User: The target is an ArsR-type helix-turn-helix domain protein from Persicobacteraceae, with this sequence: MSEQTNHEELLTAEQEANLEKAANMIKSIANPIRLGIVWLLKDGKEMSVSELHKGMGLDQGMVSHYIARMKAQGILNCRKEGKKNLYYIEHKKILNVFKCMKI

The starting binder is a nanobody, numbered sequentially along its chain: QVQLVESGGGLVQAGGSLRLSCAASGIISSIYDTGWYRQAPGKERELVAGIEVDTGNTYYADSVKGRFTISRDNAKNTVYLQMNSLKPEDTAVYYCAAAALIGAFKRYWGQGTQVTVSS

Modelled complex:
Amino acid sequence: MSEQTNHEELLTAEQEANLEKAANMIKSIANPIRLGIVWLLKDGKEMSVSELHKGMGLDQGMVSHYIARMKAQGILNCRKEGKKNLYYIEHKKILNVFKCMKI
Amino acid sequence: QVQLVESGGGLVQAGGSLRLSCAASGIISSIYDTGWYRQAPGKERELVAGIEVDTGNTYYADSVKGRFTISRDNAKNTVYLQMNSLKPEDTAVYYCAAAALIGAFKRYWGQGTQVTVSS
Repeated sequence: MSEQTNHEELLTAEQEANLEKAANMIKSIANPIRLGIVWLLKDGKEMSVSELHKGMGLDQGMVSHYIARMKAQGILNCRKEGKKNLYYIEHKKILNVFKCMKI
Repeated sequence: QVQLVESGGGLVQAGGSLRLSCAASGIISSIYDTGWYRQAPGKERELVAGIEVDTGNTYYADSVKGRFTISRDNAKNTVYLQMNSLKPEDTAVYYCAAAALIGAFKRYWGQGTQVTVSS
């Protein structure tokens, strides 16, 4: 039970896969613009691009790009309400980053 | 503060090309996105192209896709807009812009450079 094996890998294939998923999730929010969008959508909020860009104080074209990218990455999703899309956080666990950083 | 200085505008015939440059100075470590906007007479300022500083991902207005290319030289803190196959509809004042976080999200704008495309 105390025998140490040579060449023993420290990570299983499952652990390596989980690390890749975590790294990709972190990359998807790793700047203040993306974090600001997640912040505005916290607590179950759903917002249109129009509401998000105004809340950010940034132009709609730029914010629309960031939202579209985050949706393609699976961080956000949207639903139709009338003629507009309302965006929301798909993977709510990402909000734990704020809790961990006490913000 | 961030200061943006554009260059490269001018008069060109339809089908021609121009290259715009925008050099950034000041608190450049706070810049997270840069891009180009344009405003034609009587119209609202509109996005032309942008580039994410952290990833290098680019995005374009539909009207310029395939004709314009945005790029960034990180060492020089300069963003470029290569404009090919220019049309009279591209005539506008072109503005360099940056999105930065200095206490709050802020937009910084250059003074603009005129691009005129004659038919």

What is the site like?

Expert: It spans the target's Ala30 to Arg34 and Met56 to Arg69, covering helices and adjoining loops. Pro32, Ile33, Met56, Leu58 and Met62 offer nonpolar surface, while Asn31, Arg34, Asp59, His65 and Tyr66 offer polar groups. All structures and binding effects here are computed, and none has been tested experimentally.

User: With the starting nanobody as the template, what does Y32R/D54A do?

Expert: Predicted affinity is far lower. In the template, CDR1's Tyr32 rests against the target's Asn31, Pro32 and Ile33, while CDR2's Asp54 hydrogen-bonds to Asn31 and forms a salt bridge with Arg34. Adding positive charge and removing an acid near Arg34 may be unfavorable, but the variant has no reliable pose to confirm this.

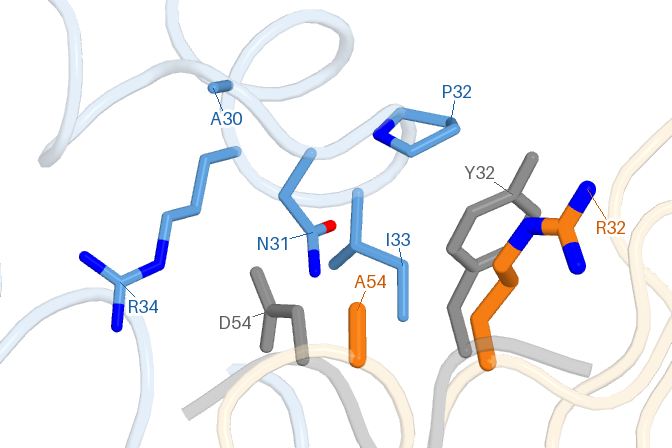
Y32R/D54A is shown near target Asn31, Pro32, Ile33 and Arg34, with old side chains gray, new ones orange and target residues blue. The close-ups each come from a single predicted structure, whose polar contacts are dashed; some don't hold up in repeat predictions, and the text doesn't count them.

User: What about E52Y/A99Y?

Expert: It is predicted to bind much worse, with no dependable pose. Glu52 in CDR2 pairs with the target's Arg34, hydrogen-bonds to His65 and lies against Tyr66, and Ala99 in CDR3 meets Met62. Tyrosine cannot replace the salt bridge and may crowd the alanine's space.

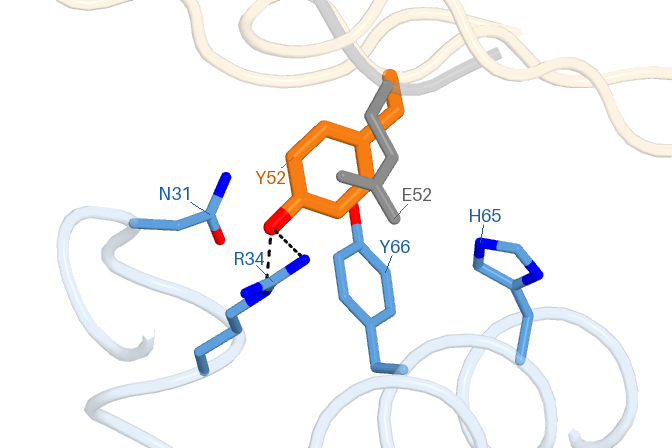
E52Y is shown with target Arg34, His65 and Tyr66.

User: And D54G/Y59R/F105M?

Expert: Predicted affinity falls. The binder gives up the Asp54 acid, the CDR2 Tyr59 ring against the target's Met62 and His65, and the CDR3 Phe105 ring against Pro32, Ile33, Met56 and Leu58. The new pose is too uncertain to show which loss matters.

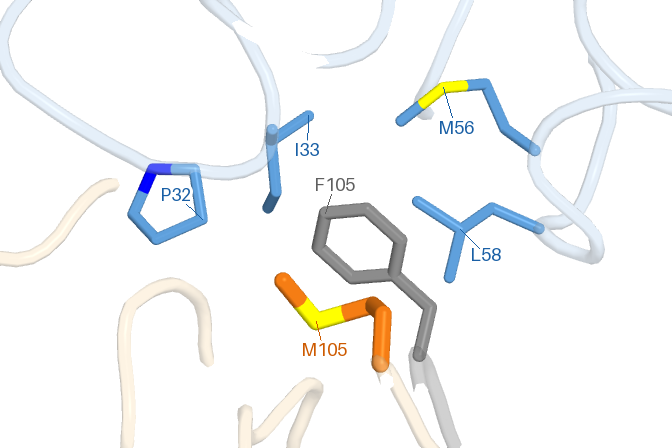
F105M is shown with target Pro32, Ile33, Met56 and Leu58.

User: How does Y32F/D33K/N57S fare?

Expert: Far worse binding is predicted, and the model cannot place the variant confidently. CDR1's Asp33 touches the target's Met62 and hydrogen-bonds to Tyr66, so a long, positive lysine is a plausible culprit. However, position 32 also loses its hydroxyl, and CDR2's Asn57, which only grazes Arg69, is shortened.

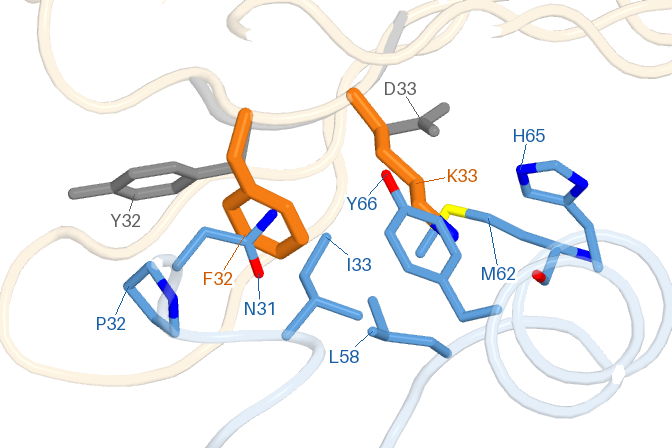
Y32F and D33K are laid onto the template's pose near target Pro32, Ile33, Met62 and Tyr66.

User: What happens with Y32K/L101R/R107K?

Expert: Predicted affinity drops sharply. Positive side chains replace Tyr32 and CDR3's Leu101, which both touch the target's nonpolar Pro32. Lysine also replaces CDR3's Arg107, which contacts Leu58 and pairs with Asp59. Extra charge around Pro32 may be costly, though no trustworthy pose emerges.

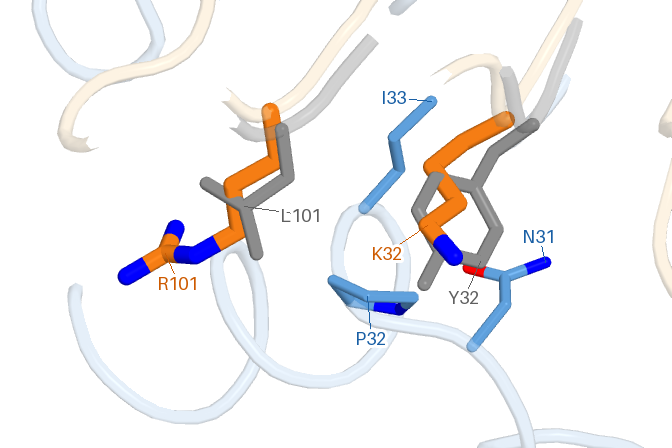
Y32K and L101R are shown with target Asn31, Pro32 and Ile33.

User: And D33G/F105Y?

Expert: This pair is predicted to bind much worse, without a settled pose. Glycine cannot make the side-chain hydrogen bond from Asp33 to the target's Tyr66, and Tyr105 would bring a hydroxyl to a nonpolar patch. Either could contribute.

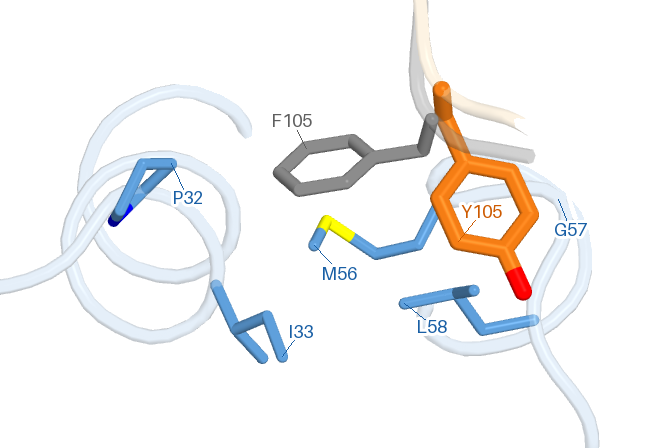
F105Y is laid onto the template's pose beside target Pro32, Ile33, Met56 and Leu58.

User: What does D33N/A104S/F105L do?

Expert: Predicted affinity is higher, and this becomes the template. Asn33 keeps the hydrogen bond to the target's Tyr66 and the contact with Met62. Leu105 retains only Ile33 from the phenylalanine's partners, and CDR3's position 104 has no lasting contact before or after. Elsewhere, Arg107 reaches Met62, Tyr32 leaves Ile33, and Asp54 loses its salt bridge. These contacts do not explain the gain.

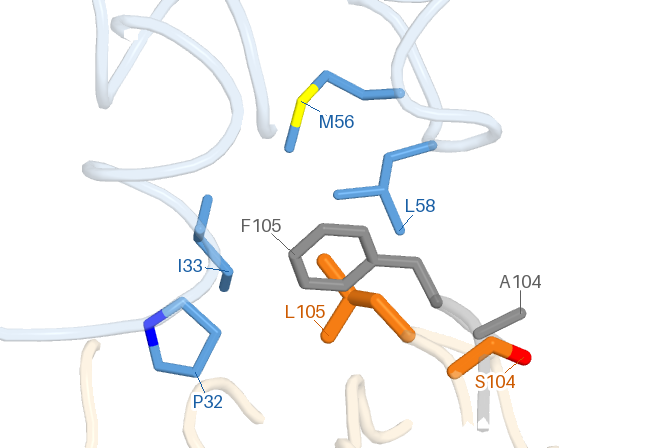
F105L and A104S are shown with target Pro32, Ile33, Met56 and Leu58.

User: How about L101I/R107V?

Expert: It is predicted to bind better, so both mutations are carried forward. Ile101 meets the target's Pro32 as leucine did. Val107 only brushes Gly57 and Leu58, giving up arginine's contact with Met62 and its salt bridge to Asp59. Framework Tyr37 loses its hydrogen bond to Asp59, and Leu105 shifts from Ile33 to Leu58. The cause of the gain is unclear, but those bonds to Asp59 appear dispensable.

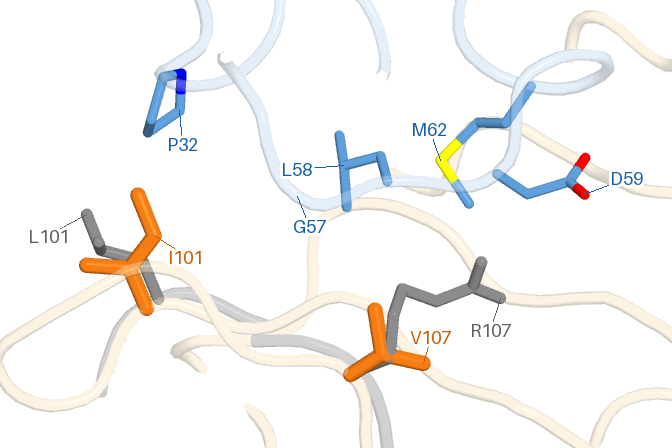
L101I/R107V is shown with target Pro32, Gly57, Leu58, Asp59 and Met62.

User: And Y32D/L105Q?

Expert: Predicted affinity is lower. Asp32 touches the target's Pro32 and Ile33, where tyrosine touched Asn31 and Pro32. Gln105 loses leucine's contact with Leu58, although the binder's Lys106 gains a hydrogen bond to the Met56 backbone. Polar groups probably suit this nonpolar stretch less well.

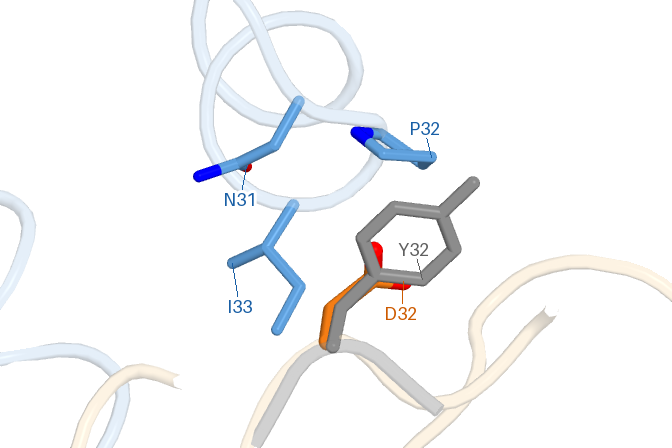
Y32D is shown with target Asn31, Pro32 and Ile33.

User: What comes of N33D/V107M?

Expert: Better binding is predicted, making this the new template. The restored Asp33 keeps the hydrogen bond to the target's Tyr66 and also nestles against it. Met107 reaches Leu58 and Met62, where valine made only glancing contact nearby. Leu105 regains Ile33, while Tyr32 leaves Asn31. Fuller nonpolar contact is a likely reason, though neither mutation is isolated.

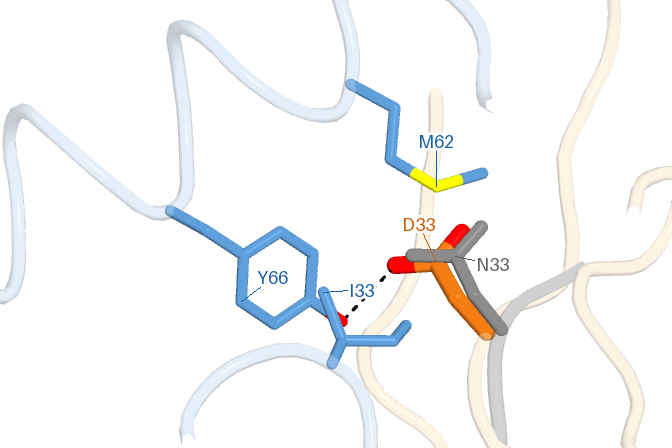
N33D is shown with target Ile33, Met62 and Tyr66.

User: What about Y32Q/L105F?

Expert: Predicted affinity is about the same, so the template stays. Gln32 keeps tyrosine's contacts with the target's Pro32 and Ile33. Phe105 adds Pro32 and Met56 to leucine's Ile33 and Leu58, yet the broader coverage brings no net gain.

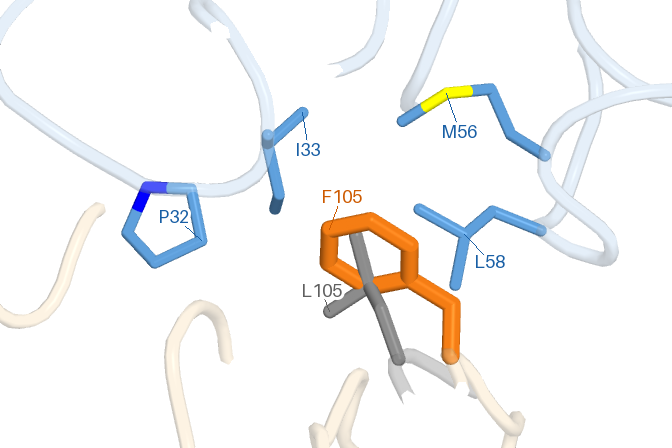
L105F is shown with target Pro32, Ile33, Met56 and Leu58.

User: And Y32K/I102V?

Expert: The prediction hardly moves, and the template is kept. Lys32 still lies against the target's Pro32 and Ile33, perhaps through its hydrocarbon stem, and neither residue at CDR3's position 102 holds a steady contact. The earlier drop with Y32K may therefore reflect its companion mutations or the different template.

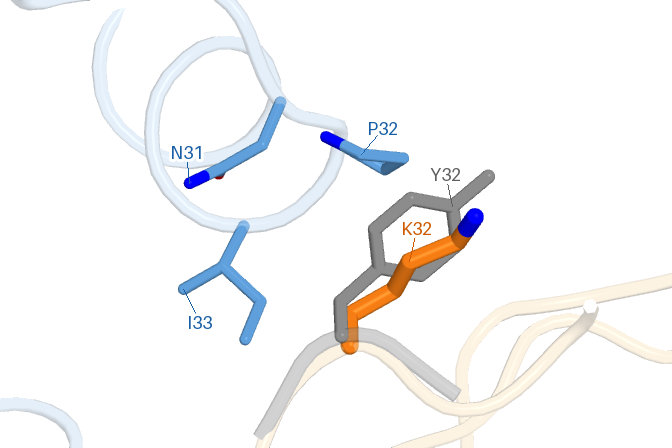
Y32K is shown with target Asn31, Pro32 and Ile33.

User: What does Y32F/Y59F do?

Expert: It is predicted to bind worse. Each side chain loses only a hydroxyl: Phe32 keeps the target's Pro32 and Ile33, and Phe59 keeps His65 and adds Met62. The contacts leave the decline unexplained, although the tolerance of glutamine and lysine at 32 casts some suspicion on position 59.

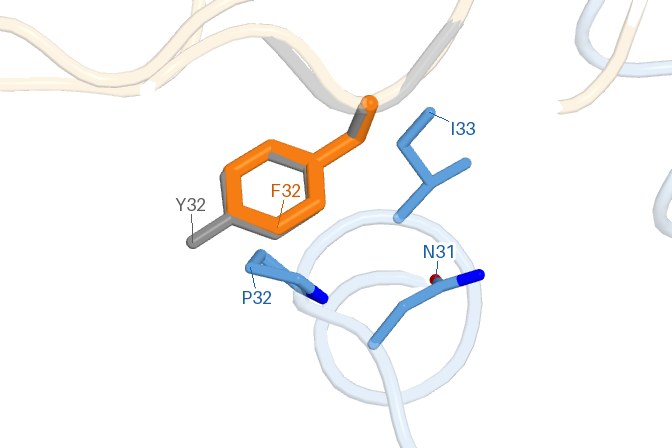
Y32F is shown with target Asn31, Pro32 and Ile33.

User: How does D54T/M107N compare?

Expert: Predicted affinity is essentially unchanged, and neither mutation is kept. Thr54 preserves the hydrogen bond to the target's Asn31. Asn107 keeps Leu58 and trades Met62 for a hydrogen bond to the Asp59 backbone, while Glu52 sits less closely against His65. Gains and losses may cancel.

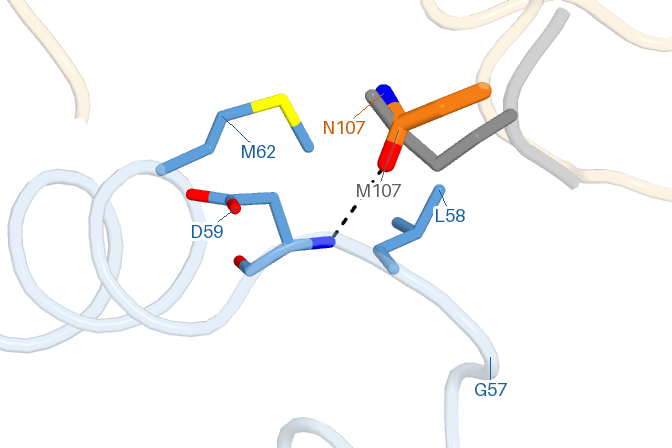
M107N is shown with target Gly57, Leu58, Asp59 and Met62.

User: And Y59I/L105I/K106R?

Expert: Much lower affinity is predicted. Ile59 still touches the target's His65, Ile105 keeps Leu58 but loses Ile33, and Arg106 skims Gly57 and Leu58 as lysine did. Tyr37 even regains its hydrogen bond to Asp59. Losing the ring at 59 or branching the side chain at 105 may hurt, but these modest contact changes do not account for so large a drop.

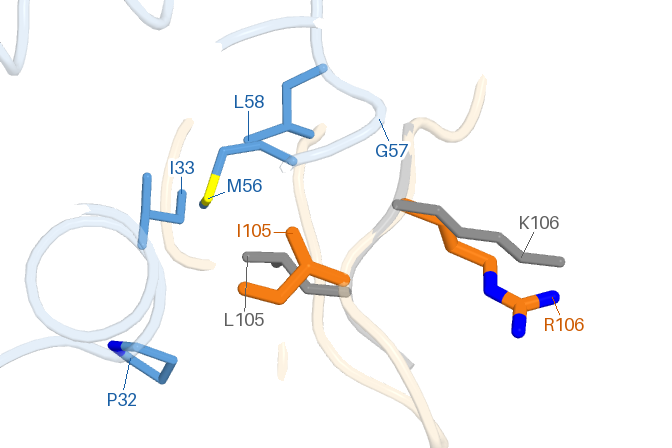
L105I and K106R are shown with target Ile33, Met56, Gly57 and Leu58.

User: What happens with D54G/L105M?

Expert: It is predicted to bind about as well, leaving the template in place. Gly54 loses the hydrogen bond to the target's Asn31, but Glu52 picks it up while leaving His65. Met105 adds Pro32 and Met56 to Ile33 and Leu58, Tyr59 gains Tyr66, and Ala99 gains Leu58. Both mutations appeared earlier with Y59R, which now looks the likelier cause of that decline, although the template differs.

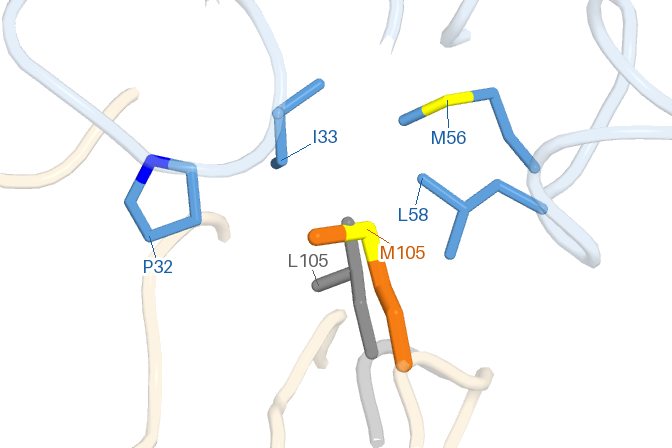
L105M is shown with target Pro32, Ile33, Met56 and Leu58.

User: And Y59F/A99L/L105D?

Expert: Predicted affinity is far lower, and no reliable pose is found. Asp105 would put a charge where leucine meets the target's Ile33 and Leu58, Leu99 may crowd Met62, and position 59 loses its hydroxyl near His65. Their effects cannot be separated.

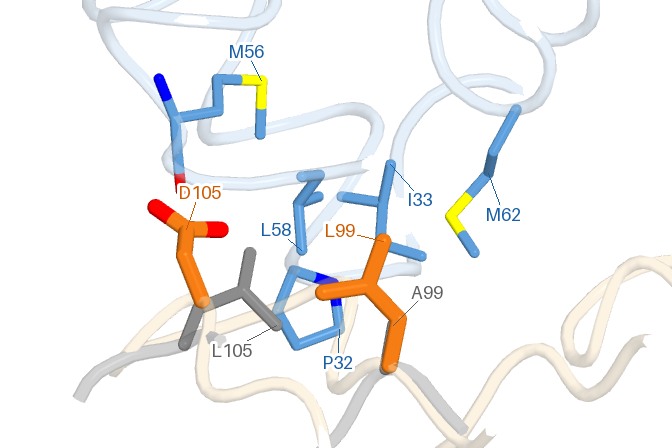
A99L and L105D are laid onto the template's pose near target Ile33, Leu58 and Met62.

User: Which design is best overall?

Expert: It is the template carrying L101I/A104S/F105L/R107M relative to the start: QVQLVESGGGLVQAGGSLRLSCAASGIISSIYDTGWYRQAPGKERELVAGIEVDTGNTYYADSVKGRFTISRDNAKNTVYLQMNSLKPEDTAVYYCAAAAIIGSLKMYWGQGTQVTVSS

It is predicted to bind far better than the starting nanobody, with moderate confidence in the modeled interface.

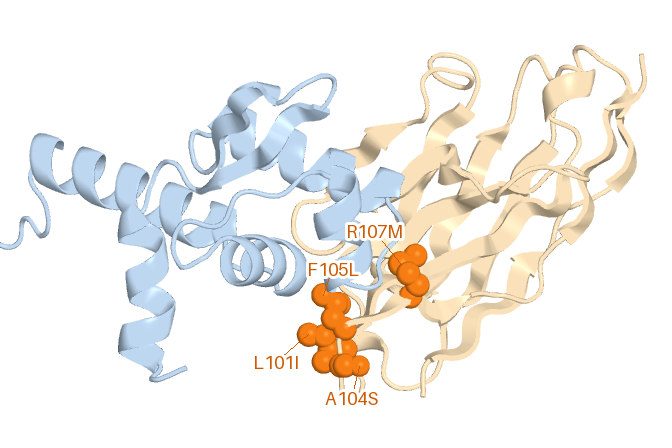
The whole final complex is shown with the target pale blue, the binder pale orange and side chains that differ from the start as orange spheres.

User: What does this target want from a binder?

Expert: The predictions favor nonpolar contact with the target's Pro32, Ile33, Leu58 and Met62, supplied by the binder's Ile101, Leu105 and Met107. Phenylalanine or methionine also appears acceptable at 105, as does asparagine at 107, and a salt bridge to Asp59 seems unnecessary.

On the polar side, they favor aspartate or asparagine at binder position 33 to hydrogen-bond with the target's Tyr66, Glu52 to pair with Arg34, and Tyr59 against His65. A small Ala99 suits Met62. Positions 32 and 54 allow more variety, depending on the other mutations.

The changes to avoid are lysine or glycine at 33, tyrosine at 52, any tested replacement of Tyr59, bulk at 99, arginine at 101, and polar residues or isoleucine at 105. Each appears only alongside other mutations, so its individual cost in predicted affinity remains an inference.